Mutating a Minibinder Against a Ferredoxin

The target is the ferredoxin component of dicamba O-demethylase.

Target sequence: MPQITVVNQSGEESSVEASEGRTLMEVIRDSGFDELLALCGGCCSCATCHVHIDPAFMDKLPEMSEDENDLLDSSDHRNEYSRLSCQIPVTGALEGIKVTIAQED

Starting binder sequence: SPERMRRLRELQRVYRRMRKIHYKFKEKRRRRYIRQLGSEELGQEELEADPLIQRFRAQIREIKEKIDALLQ

In silico complex, binder last:
Amino acid sequence: MPQITVVNQSGEESSVEASEGRTLMEVIRDSGFDELLALCGGCCSCATCHVHIDPAFMDKLPEMSEDENDLLDSSDHRNEYSRLSCQIPVTGALEGIKVTIAQED
Amino acid sequence: SPERMRRLRELQRVYRRMRKIHYKFKEKRRRRYIRQLGSEELGQEELEADPLIQRFRAQIREIKEKIDALLQ
């Protein structure tokens, strides 16, 4: 199980063990990060699972779909490292990744 | 109760956020469909059939229902 670092909206870092086969959103939510709301269910439709990805890991992620890109364009906090965490499956390639929960729109 | 009021404020914040994102996303897709199909009418029809738009609407409805339940 890869170890990931989650940075909350206050900048506090927490280390979390991530089960492969789950999404980053599911791991973050189940680890008790209240700022990432469970209401959208992870279906890539609400952008509440918006995170900023460690630049070193951008090449390790699945290609962003047109749907994800359009949803992120609707956020005031989009930058070049933005992804929807519900679209990123946990794999061993993500060992050591730092994931930052984006500020609320 | 303080816990109920905290939950209510949280849901209302999410509701406003989702509606804002939905509006922007919908307008972006509407313009794209109109451009691709060459017709405002056909573009609107394609937008109404868009599965992600339909899913967004369902999620907003679910949040509204949760808010209404807490207000009872």

Every structure and binding outcome here is computed rather than measured.

Trial 1. Does changing the binder's leucine 52 to tryptophan and phenylalanine 56 to threonine loosen its hold? Both original residues rest against the target's Ser45 and Leu71, with Leu52 also reaching Asp67 and Phe56 reaching Cys46.

Prediction: Yes, the modelled hold weakens, and the starting sequence remains the working design. No reliable bound arrangement emerges, so contacts cannot tell us which mutation is responsible.

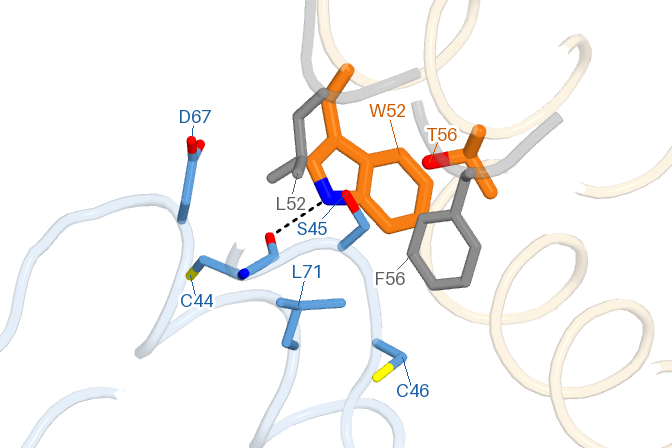
Leucine 52 to tryptophan and phenylalanine 56 to threonine, with old side chains gray, new ones orange, and target residues including Ser45, Cys46 and Leu71 blue. Throughout, dashed lines are the polar contacts of just the one model drawn; some don't hold up in repeat predictions, and the text doesn't count them.

Trial 2. Are glutamate 3 to alanine and glutamine 59 to leucine tolerated without loss of affinity? Glu3 has no lasting target contact, while Gln59 touches the target's Cys40 and hydrogen-bonds to Ser45.

Prediction: Yes, computed affinity is about the same, and neither mutation is kept. Leu59 still meets Cys40 but cannot make the hydrogen bond.

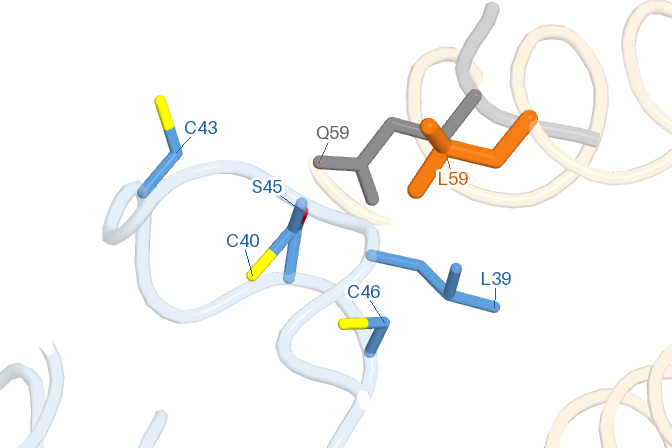
Glutamine 59 to leucine, beside target Cys40 and Ser45.

Trial 3. If glutamine 59 to leucine were made alone, at that same contact with target Cys40 and Ser45, would binding suffer?

Prediction: No, it is expected to hold steady, and the working design stands. The Ser45 hydrogen bond again disappears, suggesting that it contributes little or that leucine's nonpolar contact compensates.

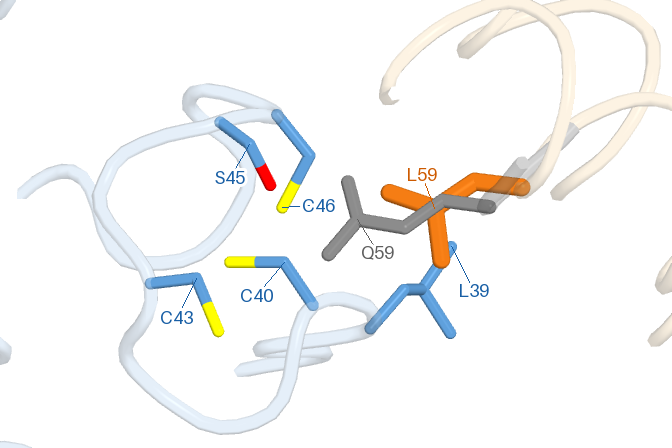
Glutamine 59 to leucine, among target Leu39, Cys40 and Ser45.

Trial 4. How does tyrosine 33 to asparagine fare against the working design? Tyr33, on the binder's first helix, makes no consistent contact with the target.

Prediction: It fares worse and is dropped. The binder can no longer be placed on the target with confidence. Contacts do not explain this, though tyrosine may support the binder's own fold.

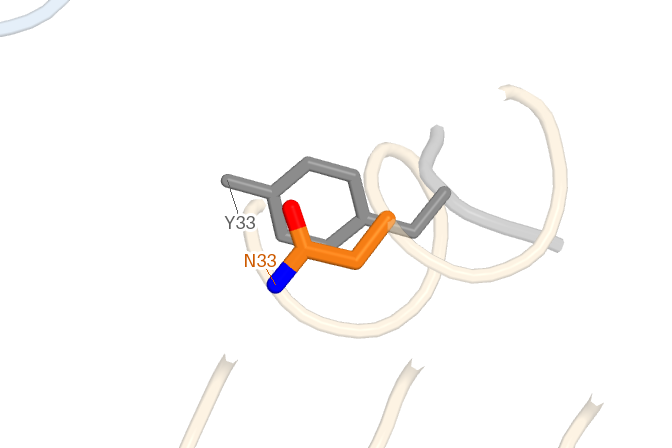
Tyrosine 33 to asparagine, with no target residue near enough to draw.

Trial 5. Do arginine 17 to lysine and lysine 28 to tyrosine hurt binding? Arg17 lies against target Thr48 and Glu104, while Lys28 touches target Asp70 and forms a salt bridge with Asp73.

Prediction: No, modelled binding is essentially unchanged, and the pair is set aside. Lys17 meets target Leu37 and Glu104. Tyr28 touches both aspartates and hydrogen-bonds to Asp73, perhaps offsetting the lost salt bridge.

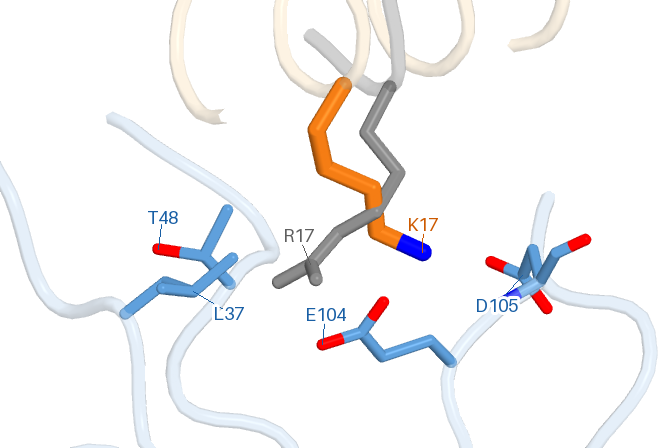
Arginine 17 to lysine, near target Leu37, Thr48 and Glu104.

Trial 6. Do arginine 17 to isoleucine and phenylalanine 56 to glutamine raise affinity? Arg17 contacts target Thr48 and Glu104, and Phe56, on the third helix, contacts target Ser45, Cys46 and Leu71.

Prediction: Yes, predicted affinity improves greatly, and both enter the working design. Ile17 rests against Glu104, while Gln56 hydrogen-bonds to the backbone of Ser45. That target loop may suit a polar partner better than an aromatic ring, but the two mutations' effects cannot be separated.

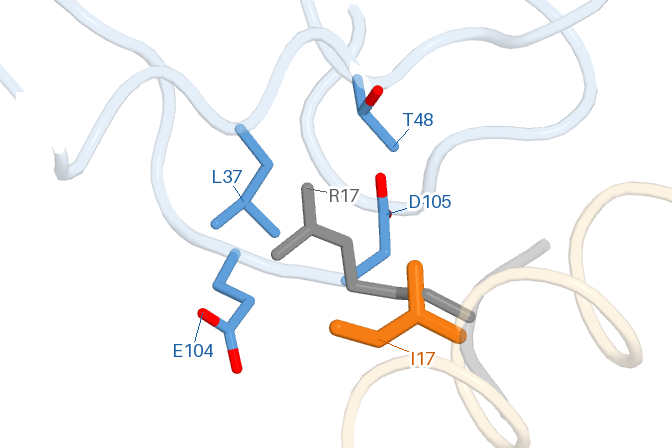
Arginine 17 to isoleucine, near target Thr48, Glu104 and Asp105.

Trial 7. May I ask whether methionine 18 to phenylalanine and phenylalanine 25 to tyrosine reduce the binder's hold? Met18 sits against target Leu39 and Cys46. Phe25 meets target Asp70 and Leu71 and has a backbone hydrogen bond with Ser74.

Prediction: Yes, the computed hold is far weaker, so both are rejected. The new residues keep the same partners, leaving the loss unexplained by contacts. Added bulk at either site may fit poorly.

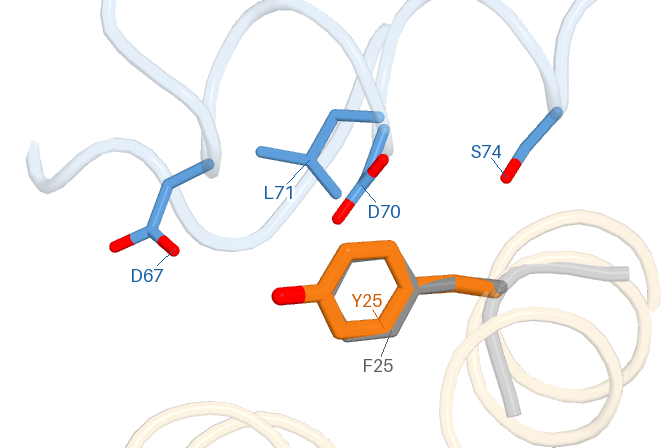
Phenylalanine 25 to tyrosine, beside target Asp70, Leu71 and Ser74.

Trial 8. Can the binder take arginine 13 to asparagine and lysine 24 to glutamine without losing affinity? Arg13 forms a salt bridge with target Glu104, and Lys24 forms one with target Asp76 while touching Ser74.

Prediction: No, modelled affinity falls, and the working design stands. Asn13 hydrogen-bonds to Glu104 and Gln24 still touches Ser74, but both salt bridges are gone. Although binder Arg16 now pairs with Glu104, removing positive charge probably costs attraction to this acidic surface.

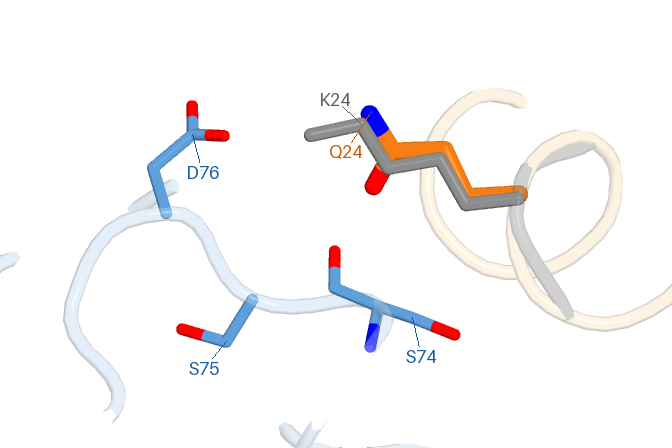
Lysine 24 to glutamine, beside target Ser74 and Asp76.

Trial 9. Would binding suffer if we changed only phenylalanine 25 to asparagine? The ring lies against Asp70 and Leu71 on a target helix.

Prediction: Yes, binding is expected to suffer badly, so Phe25 stays. Asn25 only grazes the helix, and binder Lys28 stops resting against Asp70. A small polar side chain probably leaves Leu71 without a suitable hydrophobic partner.

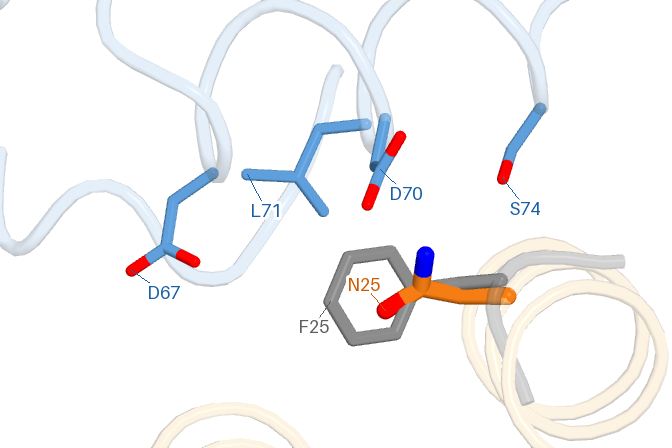
Phenylalanine 25 to asparagine, with target Asp70, Leu71 and Ser74.

Trial 10. How does isoleucine 21 to glutamine compare with the working design? Ile21, on the first helix, touches Ala47 in a target loop.

Prediction: It fares slightly better and is carried forward. Gln21 touches target Ala47 and Ser74, and hydrogen-bonds to Asp105 and the Ala47 backbone. Its amide seems to suit these polar groups, although binder Phe25 loses its backbone hydrogen bond with Ser74.

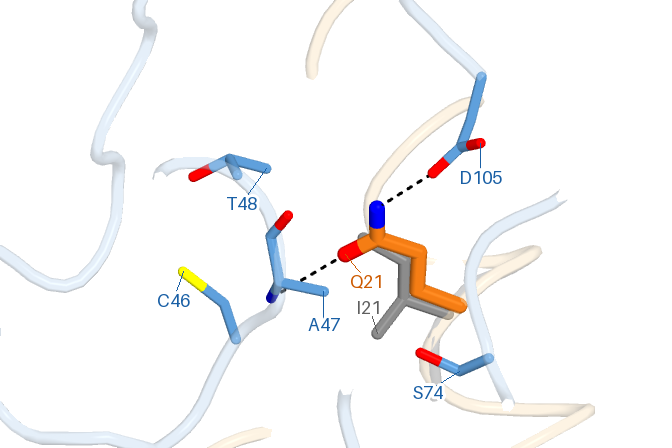
Isoleucine 21 to glutamine, among target Ala47, Ser74 and Asp105.

Trial 11. Do lysine 20 to arginine and phenylalanine 25 to valine harm binding? Lys20 pairs with target Asp76 and touches Asp105, while Phe25 covers target Asp70 and Leu71.

Prediction: No, computed binding hardly moves, and the pair is not adopted. Arg20 keeps the Asp76 salt bridge, and Val25 retains Leu71. Unlike asparagine, valine offers a nonpolar surface, which may be enough here.

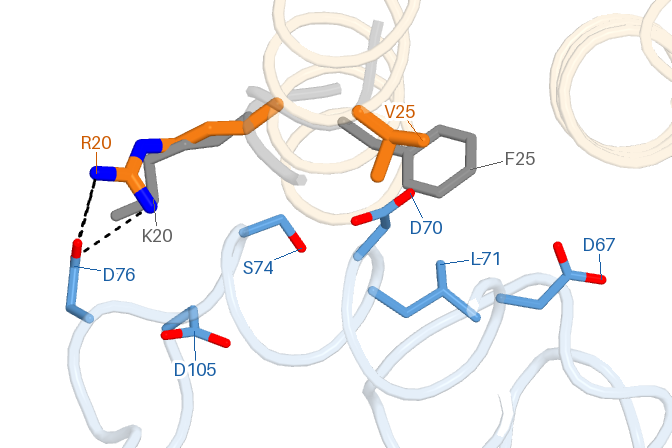
Phenylalanine 25 to valine and lysine 20 to arginine, with target Leu71, Asp76 and Asp105.

Trial 12. Is there an affinity gain from valine 14 to asparagine with lysine 20 to arginine? Val14 touches target Leu39, and Lys20 meets target Asp76 and Asp105.

Prediction: Yes, predicted affinity improves, and both join the working design. Asn14 keeps Leu39, Arg20 keeps Asp76, and binder Arg13 now reaches target Leu37. That new contact also appeared in trial 11 without a gain, so the contacts offer no clear explanation, and neither mutation earns sole credit.

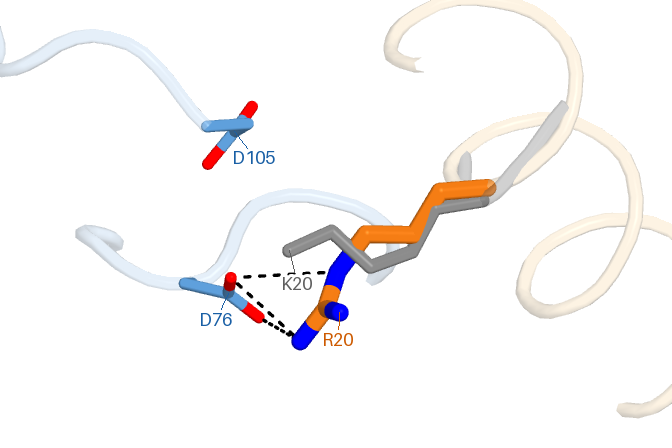
Lysine 20 to arginine, beside target Asp76 and Asp105.

Trial 13. Do arginine 20 to lysine and phenylalanine 25 to tryptophan weaken the hold? Arg20 pairs with target Asp76, and Phe25 rests on target Asp70 and Leu71.

Prediction: Yes, the modelled hold is reduced, and neither is kept. Both positions retain their partners, but binder Lys28 now lies near target Arg78. The larger ring may shift the binder and bring these like charges together, though losing Arg20 could also matter.

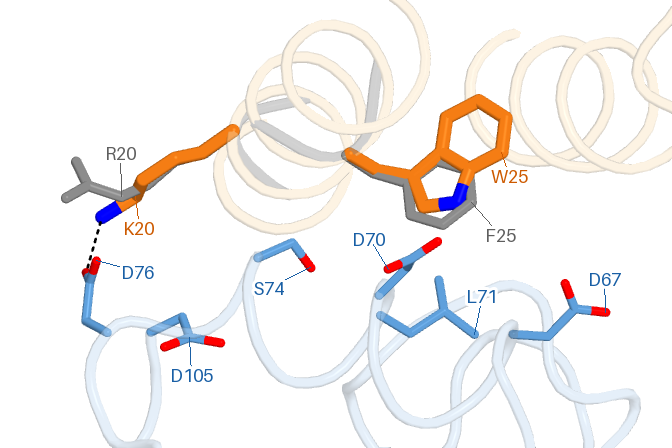
Phenylalanine 25 to tryptophan and arginine 20 to lysine, with target Asp70, Leu71 and Asp76.

Trial 14. Are methionine 18 to glutamine and arginine 55 to leucine tolerated? Met18 contacts target Leu39 and Cys46, while Arg55 leans on target Ser45.

Prediction: Yes, with computed affinity about unchanged, so the working design stands. Gln18 keeps Leu39 but loses Cys46, and Leu55 still meets Ser45. Neither methionine's sulfur nor this arginine's charge appears essential.

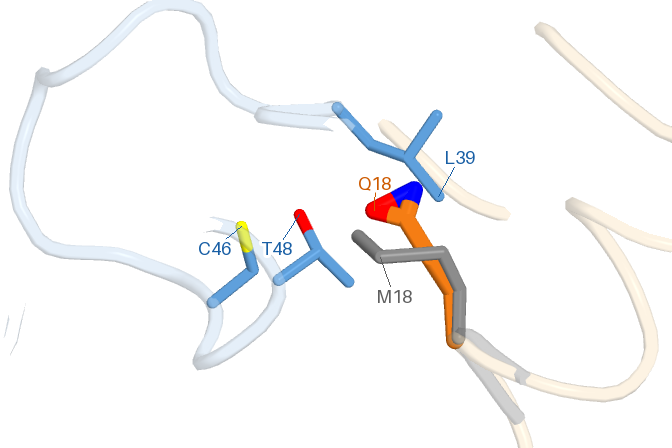
Methionine 18 to glutamine, near target Leu39 and Cys46.

Trial 15. If we made asparagine 14 to aspartate and isoleucine 34 to valine, would binding suffer? Asn14 touches target Leu39, and Ile34 has no regular partner on the target.

Prediction: No, it is expected to stay level, and neither is carried forward. Asp14 keeps Leu39, while Val34 also lacks a regular partner. Aspartate's similar shape may matter more here than its charge.

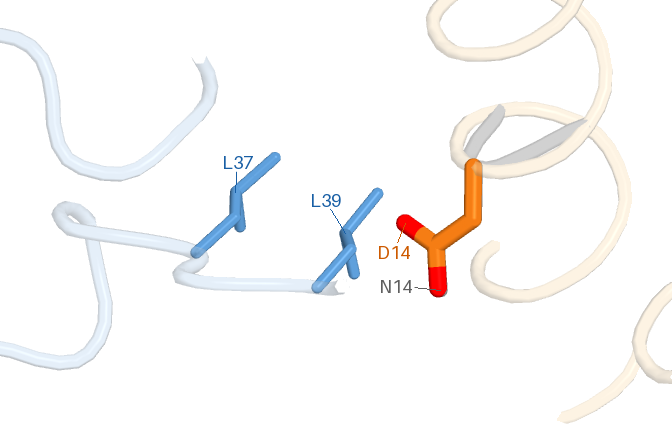
Asparagine 14 to aspartate, near target Leu37 and Leu39.

Trial 16. How do glutamate 3 to alanine and phenylalanine 25 to valine fare? Glu3 makes no lasting contact, while Phe25 meets target Asp70 and Leu71.

Prediction: They fare about as well as the working design, which stays. Val25 again retains Leu71, supporting the idea that nonpolar contact suffices. Binder Arg55 also gains a salt bridge with target Asp67 and a hydrogen bond to the Cys44 backbone, which may offset contacts lost elsewhere.

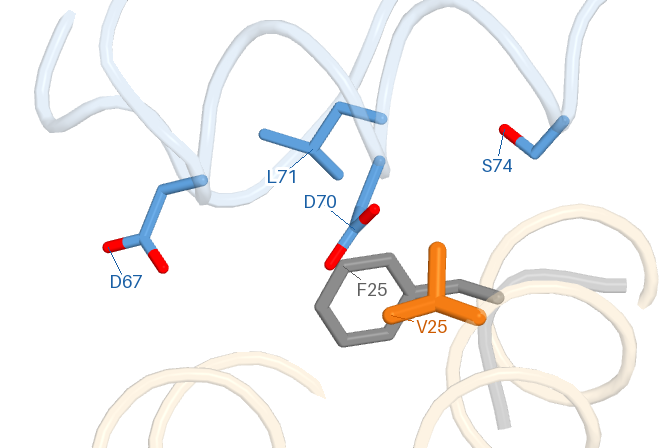
Phenylalanine 25 to valine, with target Asp67, Asp70 and Leu71.

Trial 17. Do glutamine 21 to tyrosine and glutamine 59 to tyrosine increase affinity? Gln21 hydrogen-bonds to the target's Asp105 and Ala47 backbone. Gln59 touches target Cys40 and hydrogen-bonds to Ser45.

Prediction: No, predicted affinity drops sharply, and both are rejected. Tyr21 adds contact with target Thr48 and keeps the Asp105 bond, but loses the bond to Ala47. Tyr59 moves to target Leu39, bonding to its backbone. The rigid rings may fit these loops less well than flexible amides, though either mutation could be responsible.

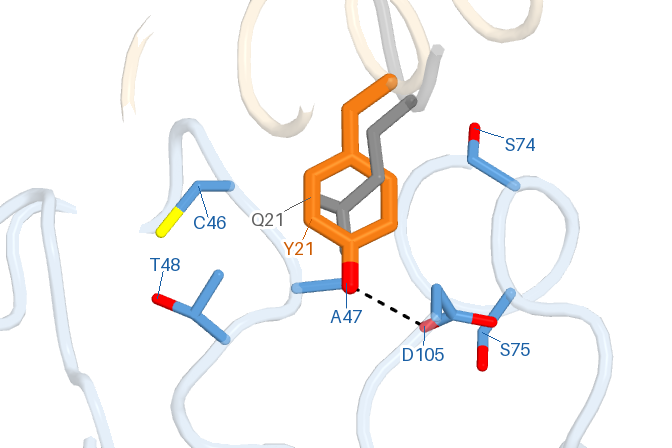
Glutamine 21 to tyrosine, among target Ala47, Thr48, Ser74 and Asp105.

The best design overall is the working design from trial 12, predicted to bind far better than the start. It carries valine 14 to asparagine, arginine 17 to isoleucine, lysine 20 to arginine, isoleucine 21 to glutamine and phenylalanine 56 to glutamine.

Its sequence: SPERMRRLRELQRNYRIMRRQHYKFKEKRRRRYIRQLGSEELGQEELEADPLIQRQRAQIREIKEKIDALLQ

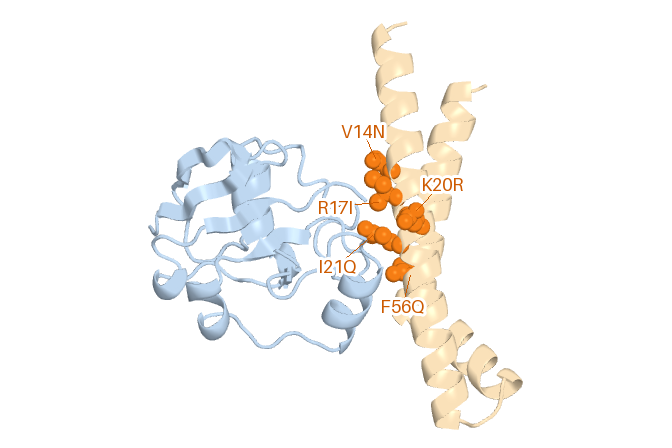
The whole final complex, with the target pale blue, the binder pale orange and side chains that differ from the start as orange spheres.

What, then, does this target want from a binder? The predictions favor a first helix that sets positive side chains against the target's acidic ones. Binder Arg13 pairs with target Glu104, Arg20 and Lys24 with target Asp76, and Lys28, Arg29 and Arg32 with the acidic stretch from target Glu66 to Asp73. Charge is not needed everywhere, since isoleucine serves at binder position 17.

Along the target's loops, the predictions favor glutamines at binder positions 21 and 56, bonding to the backbones of target Ala47 and Ser45, although Gln56 shares its credit with Ile17. Position 25 calls for a hydrophobic side chain, phenylalanine or valine, against target Leu71. Binder Asn14 and Met18 flank target Leu39 and accept replacements of similar size.

The predictions argue against asparagine at binder position 25 or in place of Tyr33. On the less certain evidence of paired mutations, they also discourage removing the charges at 13 and 24 together, and introducing larger aromatic side chains at 18, 21, 25, 52 or 59.